# Side-chain swaps in a nanobody against cytochrome b5

The target was cytochrome b5 from *Aquirufa*, possibly a single domain of the protein. Its site comprised loops and short helical stretches that mixed hydrophobic residues with histidines and charged side chains.

Target sequence: MKTYTRSQLALRNGQDKPEIWVAFQGLIYDMTESKLWKNGKHYEHWAGQDLTPELADAPHSEKVFEKFIPIGILAV

Starting nanobody (VHH): QVQLQESGGGLVQAGGSLKLSCTASGLTDDIYNMGWFRQIARKKREFVASINGFVDDTNYLDSVKGRFIISRDDAKNTLYLQMNSLKPEDTAVYYCAASGDIFYTLSESKYHYWGQGTQVTVSS

This is the structural model for those sequences.
């Protein structure tokens, strides 16, 4: 899988670029077709960001990301 | 907006059963999380059960596991709570809650829509 920087991820917020990407636990997921994101947001969550820290208290979040296929690796 | 309306509460003797309903109306297309919370008198509102339709997952408060069954009828936009083997400690106002946030199921602070509540009273 290709490695992307945080800057490359950040552009895929549905506003700067049409894609909607989010990262979780080192992997990048394409959520463009999901209709979950409006104006770059899904409730308090921003597209184009690493959601790992804010989902630390969400024990079912791993099951959510299993619905999507990872498209890349988030660079350290 | 989403509006939630509970029904099915009432008075029941210990060991009895009740089935609560919660009908959702309004902009319901992307409501994935629905759940039941309860307020026991003089206590903080507590999580009872939830269903996450995005991942097809259910969760229960430990003290109700095996006695309560959450289910959802998507065609009717209706959430149910079948409550069996009721105990006096189950006496509470039961609230229906809903959220479109796909990540959270247990925390009441992440539920954005709430019903008015329905009283369940279990006599000894």
């Amino acid at each position: 899988m290709k490695t992307y920087t945080r800057s490359q991820l950040a552009l895929r917020n549905g506003q700067d670029k049409p894609e909607i990407w989010v990262a979780f636990q080192g992997l990048i997921y394409d959520m463009t077709e999901s209709k979950l994101w409006k104006n770059g947001k899904h409730y308090e969550h921003w597209a184009g960001q690493d959601l790992t820290p804010e989902l630390a208290d969400a024990p079912h979040s791993e099951k959510v990301f299993e619905k999507f296929i990872p498209i890349g690796i988030l660079a350290v | 907006q989403v509006q939630l309306q509970e029904s099915g509460g009432g008075l029941v003797q210990a060991g009895g059963s009740l089935k609560l309903s919660c009908t959702a109306s309004g902009l319901t297309d992307d409501i994935y999380n629905m759940g039941w919370f309860r307020q026991i008198a003089r206590k903080k509102r507590e999580f009872v059960a939830s269903i996450n339709g995005f991942v097809d997952d259910t969760n229960y408060l430990d003290s109700v596991k095996g006695r309560f069954i959450i289910s959802r009828d998507d065609a009717k936009n209706t959430l149910y709570l079948q409550m069996n083997s009721l105990k006096p400690e189950d006496t509470a106002v039961y609230y229906c809650a809903a959220s479109g946030d796909i990540f959270y199921t247990l925390s009441e602070s992440k539920y954005h829509y709430w019903g008015q509540g329905t009283q369940v009273t279990v006599s000894s």

All structures and binding effects were computed, not measured, and may be mistaken. Numbering is sequential along each chain and follows no antibody scheme. Residues belong to the nanobody unless marked as the target's.

## 1. Thr105→Ser and Leu106→Gly

With Thr105→Ser and Leu106→Gly in CDR3, the candidate ranked higher than the start and was carried forward. The smaller residues gave up a hydrogen bond to target His60 and packing against target His60 and Pro59, although the nanobody's Asp57 and Tyr104 took over that packing. This exchange did not clearly explain the gain.

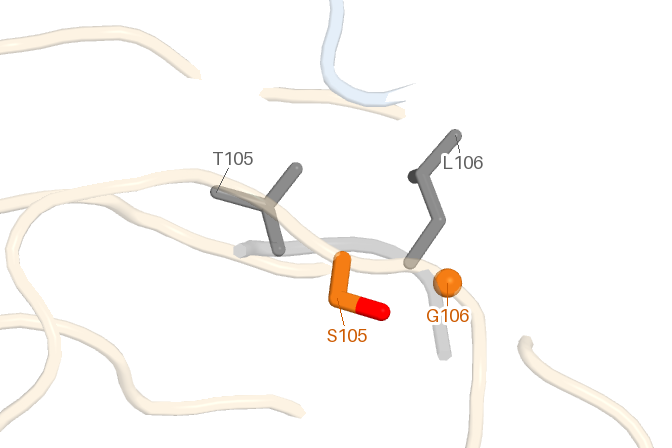
Thr105→Ser and Leu106→Gly, with the old binder laid onto the new pose, old side chains gray, new ones orange and no target residue (otherwise blue) near enough to draw. Each close-up shows one of several predicted models, with close polar atoms joined by dashes; a bond that most other predictions lack is treated as absent in the text.

## 2. Phe54→Trp and Val55→Glu

The CDR2 swaps Phe54→Trp and Val55→Glu were predicted to be very damaging. Tryptophan retained the contacts with target Leu36, Val64 and Lys67 and also reached target Phe68, but glutamate lost valine's packing on target Val64. Either the bulkier ring or a charge beside this hydrophobic patch may have been responsible.

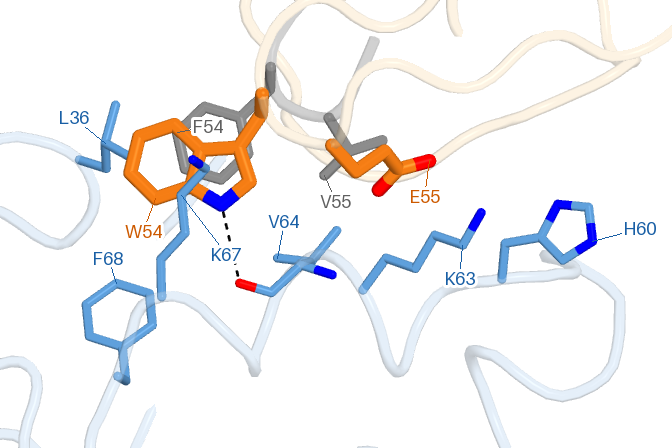
Phe54→Trp and Val55→Glu beside target Leu36, Lys63, Val64, Lys67 and Phe68.

## 3. Asp101→Glu and Phe103→Leu

Computed binding went down sharply with Asp101→Glu and Phe103→Leu in CDR3, and the complex could not be modelled reliably. Asp101 had hydrogen-bonded to target His45, while Phe103 had nestled among target Trp37, Leu55, Val64 and Phe65. Leucine may have underfilled that hollow, though the longer acid could also have contributed.

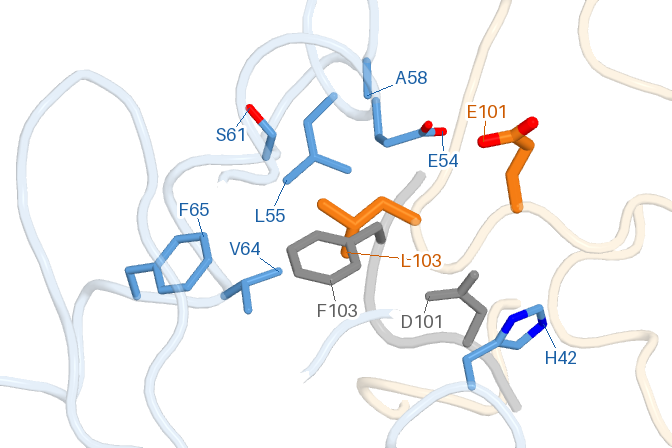
Phe103→Leu and Asp101→Glu with target His42, Leu55, Val64 and Phe65.

## 4. Asp30→Tyr and Ile102→Thr

Combining Asp30→Tyr in CDR1 with Ile102→Thr in CDR3 gave a candidate that ranked far lower and had no dependable placement. Asp30 had only grazed target Lys35, whereas Ile102 had lain against target Leu36, His42 and Val64. A smaller, polar residue on that largely nonpolar surface seemed the likelier cause.

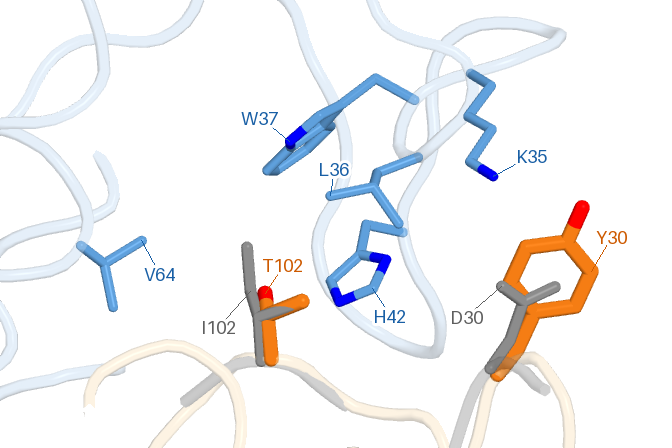
Ile102→Thr and Asp30→Tyr, laid onto the earlier pose, near target Lys35, Leu36, His42 and Val64.

## 5. Asp101→Ser and Lys110→Arg

The CDR3 pair Asp101→Ser and Lys110→Arg greatly underperformed in silico. Arginine formed a salt bridge with target Asp57, but serine lost the hydrogen bond to target His45 and most contact with target Tyr43. The backbone bond of Ile102 also moved from target His42 to Tyr43, suggesting that the combination shifted the loop unfavorably in this design.

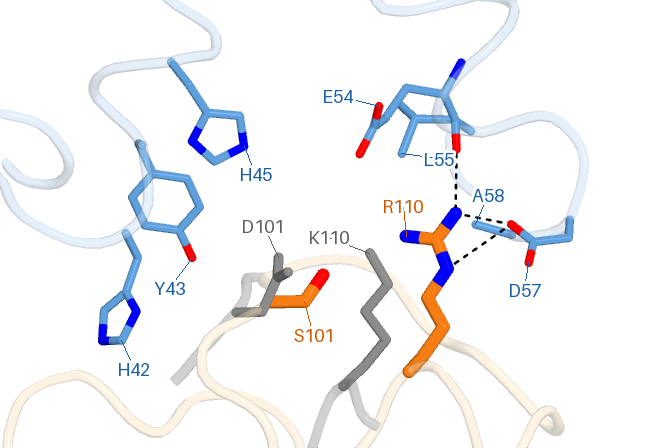
Asp101→Ser and Lys110→Arg with target Tyr43, His45, Glu54 and Asp57.

## 6. Phe54→Leu and Asp101→Ser

Phe54→Leu with Asp101→Ser ranked far below the best design so far, leaving the binding mode uncertain. Phe54 had covered target Leu36, Val64 and Lys67, a surface that leucine may have spanned less well. That effect could not be separated from the removal of the aspartate.

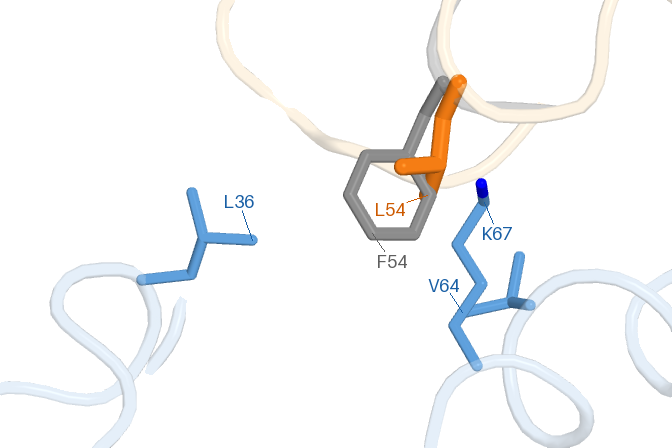
Phe54→Leu, laid onto the earlier pose, against target Leu36, Val64 and Lys67.

## 7. Tyr104→Phe and Lys110→Arg

Together, Tyr104→Phe and Lys110→Arg were predicted to be advantageous, and both were kept. Without its hydroxyl, the CDR3 ring lay against target Pro59 and His60 instead of Ala58 and Pro59. Arginine, like the lysine before it, only brushed the target. Thr58 gained a backbone hydrogen bond to target His60 and Asn59 met target Pro59, so closer seating on this loop may have helped.

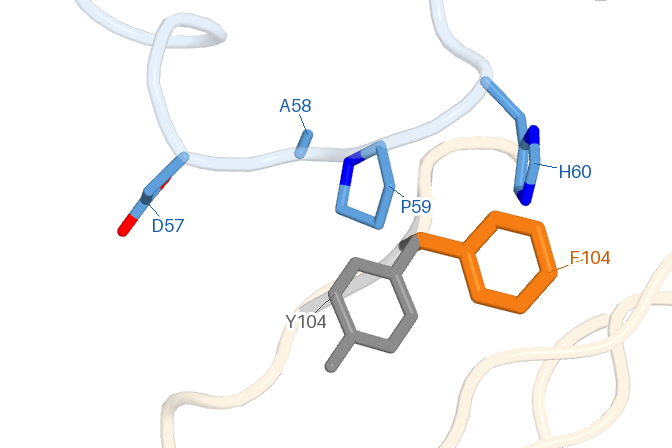
Tyr104→Phe beside target Ala58, Pro59 and His60.

## 8. Gly100→Asp and Ile102→Met

After Gly100→Asp and Ile102→Met in CDR3, computed binding fell steeply and no trustworthy complex emerged. Gly100 had skimmed target His42 and Tyr43, so an acid there might have been repelled by neighboring target Glu44. Flexible methionine might also have fitted target Leu36 and Val64 less snugly than branched isoleucine.

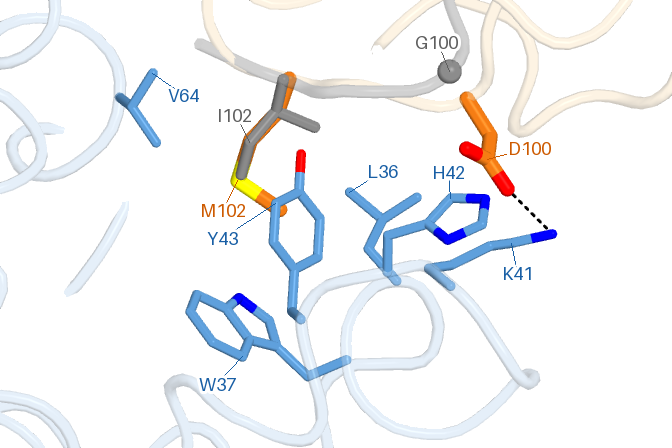
Ile102→Met and Gly100→Asp with target Leu36, His42, Tyr43 and Val64.

## 9. Phe54→Arg and Asp101→Glu

The candidate bearing Phe54→Arg and Asp101→Glu ranked much lower. Glutamate preserved the contacts with target Tyr43 and His45. Arginine, however, lost all of the phenylalanine's packing and put a positive charge beside target Lys67, making it the more plausible source of the decline.

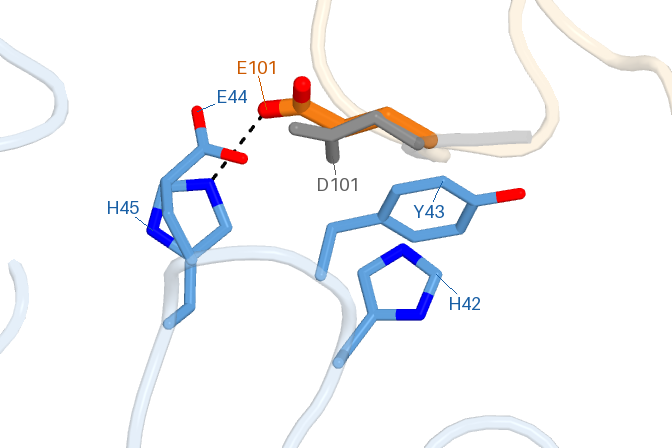
Asp101→Glu beside target Tyr43, Glu44 and His45.

## 10. Tyr32→Ser and Phe104→Arg

Tyr32→Ser in CDR1 and Phe104→Arg in CDR3 were jointly predicted to be highly damaging. Serine no longer reached target Leu36, and arginine hydrogen-bonded to target His60 but left target Pro59. The new polar contacts apparently did not compensate for two lost aromatic surfaces.

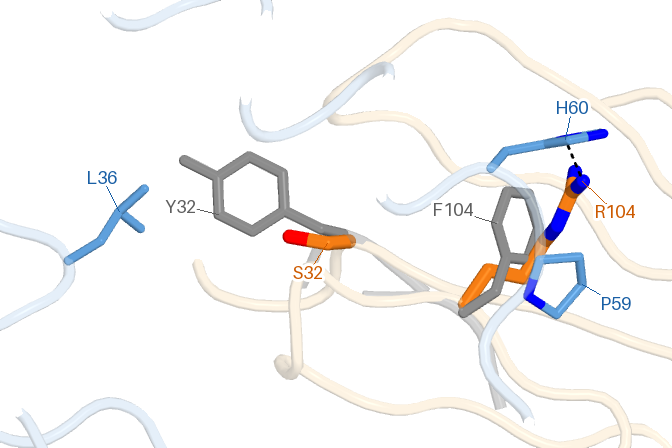
Phe104→Arg and Tyr32→Ser with target Leu36, Pro59 and His60.

## 11. Asp101→Met and His112→Lys

A large drop in computed binding followed Asp101→Met and His112→Lys in CDR3. Methionine rested against target Tyr43 and Trp46 but lacked the hydrogen bond to target His45. Lysine kept neither the histidine's packing on target Tyr43 nor its bond to target Glu44. Ile102 also left target His42, suggesting a looser hold on the whole loop.

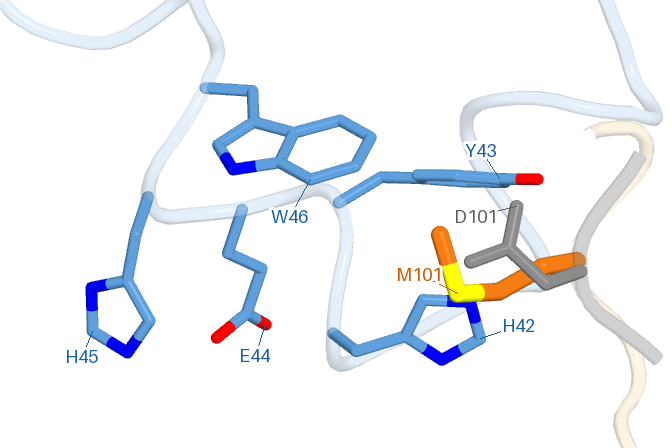
Asp101→Met near target Tyr43, His45 and Trp46.

## 12. Asp101→Ser and Gly106→Leu

Asp101→Ser and Gly106→Leu were predicted to be tolerated, ranking about level with the best design so far, and were not adopted. Serine lost the bond to target His45 but stayed against target Tyr43, which gained a backbone bond from Gly100. The restored leucine hardly reached target Asp57. The aspartate's hydrogen bond thus appeared dispensable in this setting.

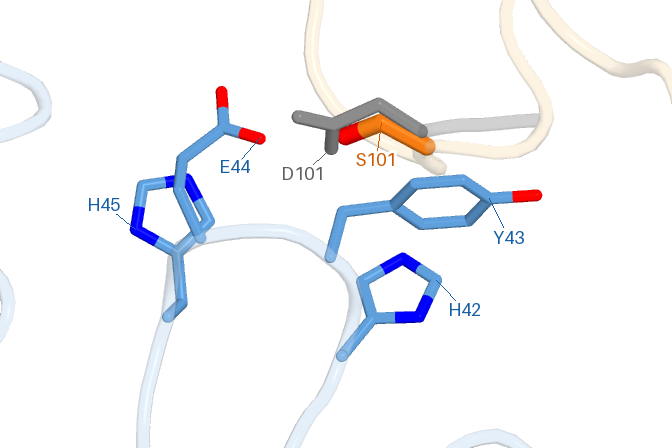
Asp101→Ser beside target Tyr43, Glu44 and His45.

## 13. Asp57→Thr and Gly100→Arg

With Asp57→Thr in CDR2 and Gly100→Arg in CDR3, the candidate outperformed the best design so far in silico and replaced it. Threonine traded a salt bridge with target Lys63 for packing against that residue and stayed on target His60. Arg100 made only glancing contacts, but Asp101 was no longer close to the like-charged target Glu44, and Arg110 gained a backbone bond to target Tyr43. Better local charge balance may have contributed, though neither swap was tested alone.

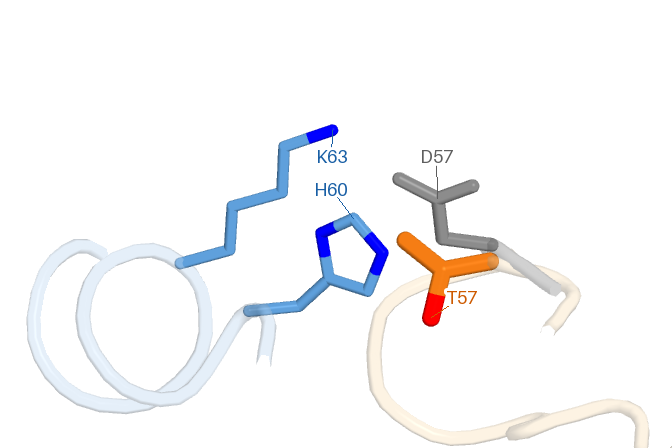
Asp57→Thr against target His60 and Lys63.

## 14. Phe103→Arg and Phe104→Val

Phe103→Arg and Phe104→Val sent computed binding far down, with no credible placement of the nanobody. Phe103 had been surrounded by target Leu55, Val64 and Phe65, while Phe104 had covered target Ala58 and Pro59. Burying a charge in that hollow was probably costly, and valine offered less surface than the ring it replaced.

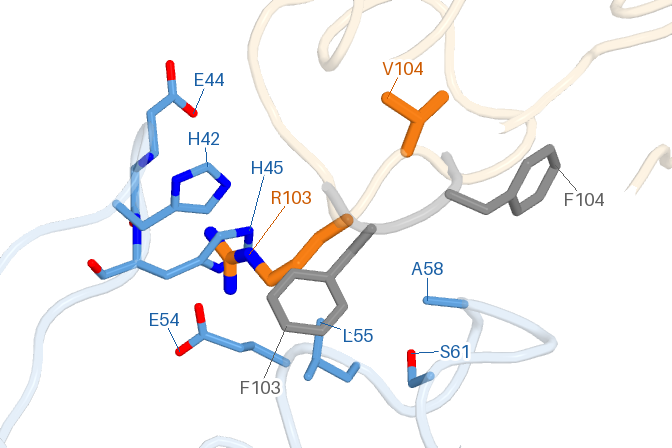
Phe103→Arg and Phe104→Val, laid onto the earlier pose, near target His45, Leu55, Ala58 and Ser61.

## 15. Ile102→Phe and Arg110→His

The pairing of Ile102→Phe with Arg110→His ranked far lower. Phenylalanine touched the same target residues as isoleucine, so any strain from its bulk was not evident in the contacts. Histidine lost arginine's salt bridge to target Glu44, and His112 lost its hydrogen bond to the same acid, which may explain part of the fall.

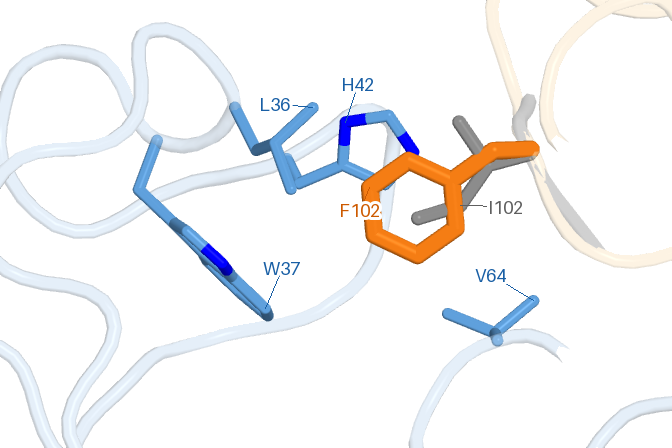
Ile102→Phe among target Leu36, Trp37, His42 and Val64.

## 16. Tyr32→Ser and Phe104→Tyr

Tyr32→Ser with Phe104→Tyr underperformed in silico by a wide margin. Serine again lost target Leu36. Tyrosine moved off target Pro59 toward target His45 and Leu55 and hydrogen-bonded to the backbone of target Glu54. Both candidates with Ser32 fared poorly, which implicated the loss of Tyr32, although each also altered position 104.

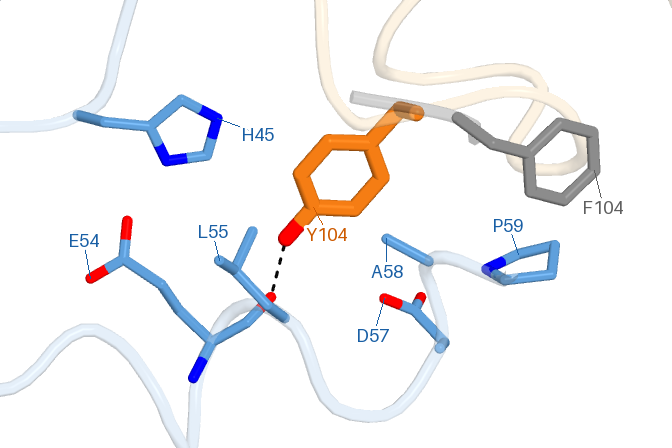
Phe104→Tyr with target His45, Glu54, Leu55, Ala58 and Pro59.

## The final design and what the predictions favored

Candidate 13 was the best overall, ranking far higher than the start with a confidently predicted interface. It carried Asp57→Thr, Gly100→Arg, Tyr104→Phe, Thr105→Ser, Leu106→Gly and Lys110→Arg.

Final sequence: QVQLQESGGGLVQAGGSLKLSCTASGLTDDIYNMGWFRQIARKKREFVASINGFVDTTNYLDSVKGRFIISRDDAKNTLYLQMNSLKPEDTAVYYCAASRDIFFSGSESRYHYWGQGTQVTVSS

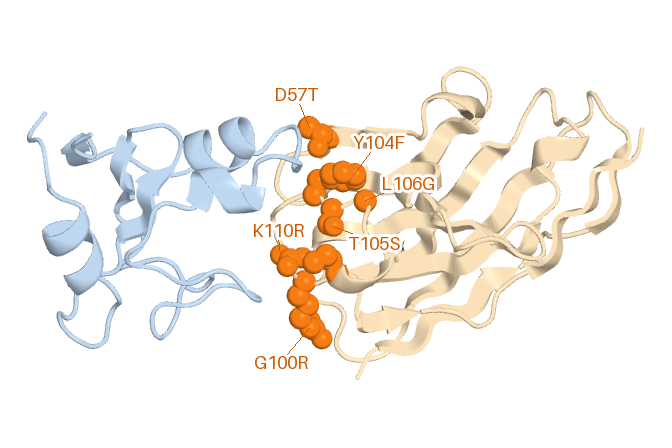
The final complex, with the target pale blue, the nanobody pale orange and side chains that differ from the start as orange spheres.

Because swaps came in pairs, preferences at single positions remained inferences. The predictions favored a hydrophobic core: Phe103 among target Leu55, Val64 and Phe65, Ile102 and Phe54 over target Leu36 and Val64, and Tyr32 and Val55 alongside. Next to it, they favored Phe104 on target Pro59 and compact, neutral Thr57 against target His60 and Lys63.

At the polar edge, Arg110 and His112 suited target Tyr43 and Glu44, with Arg100 nearby. Asp101 bonded to target His45, although serine was tolerated in one setting, and positions 105 and 106 needed no lasting contact. The predictions argued against charging, shrinking or enlarging the core side chains and against giving up the bonds to target Glu44, even when new contacts appeared elsewhere.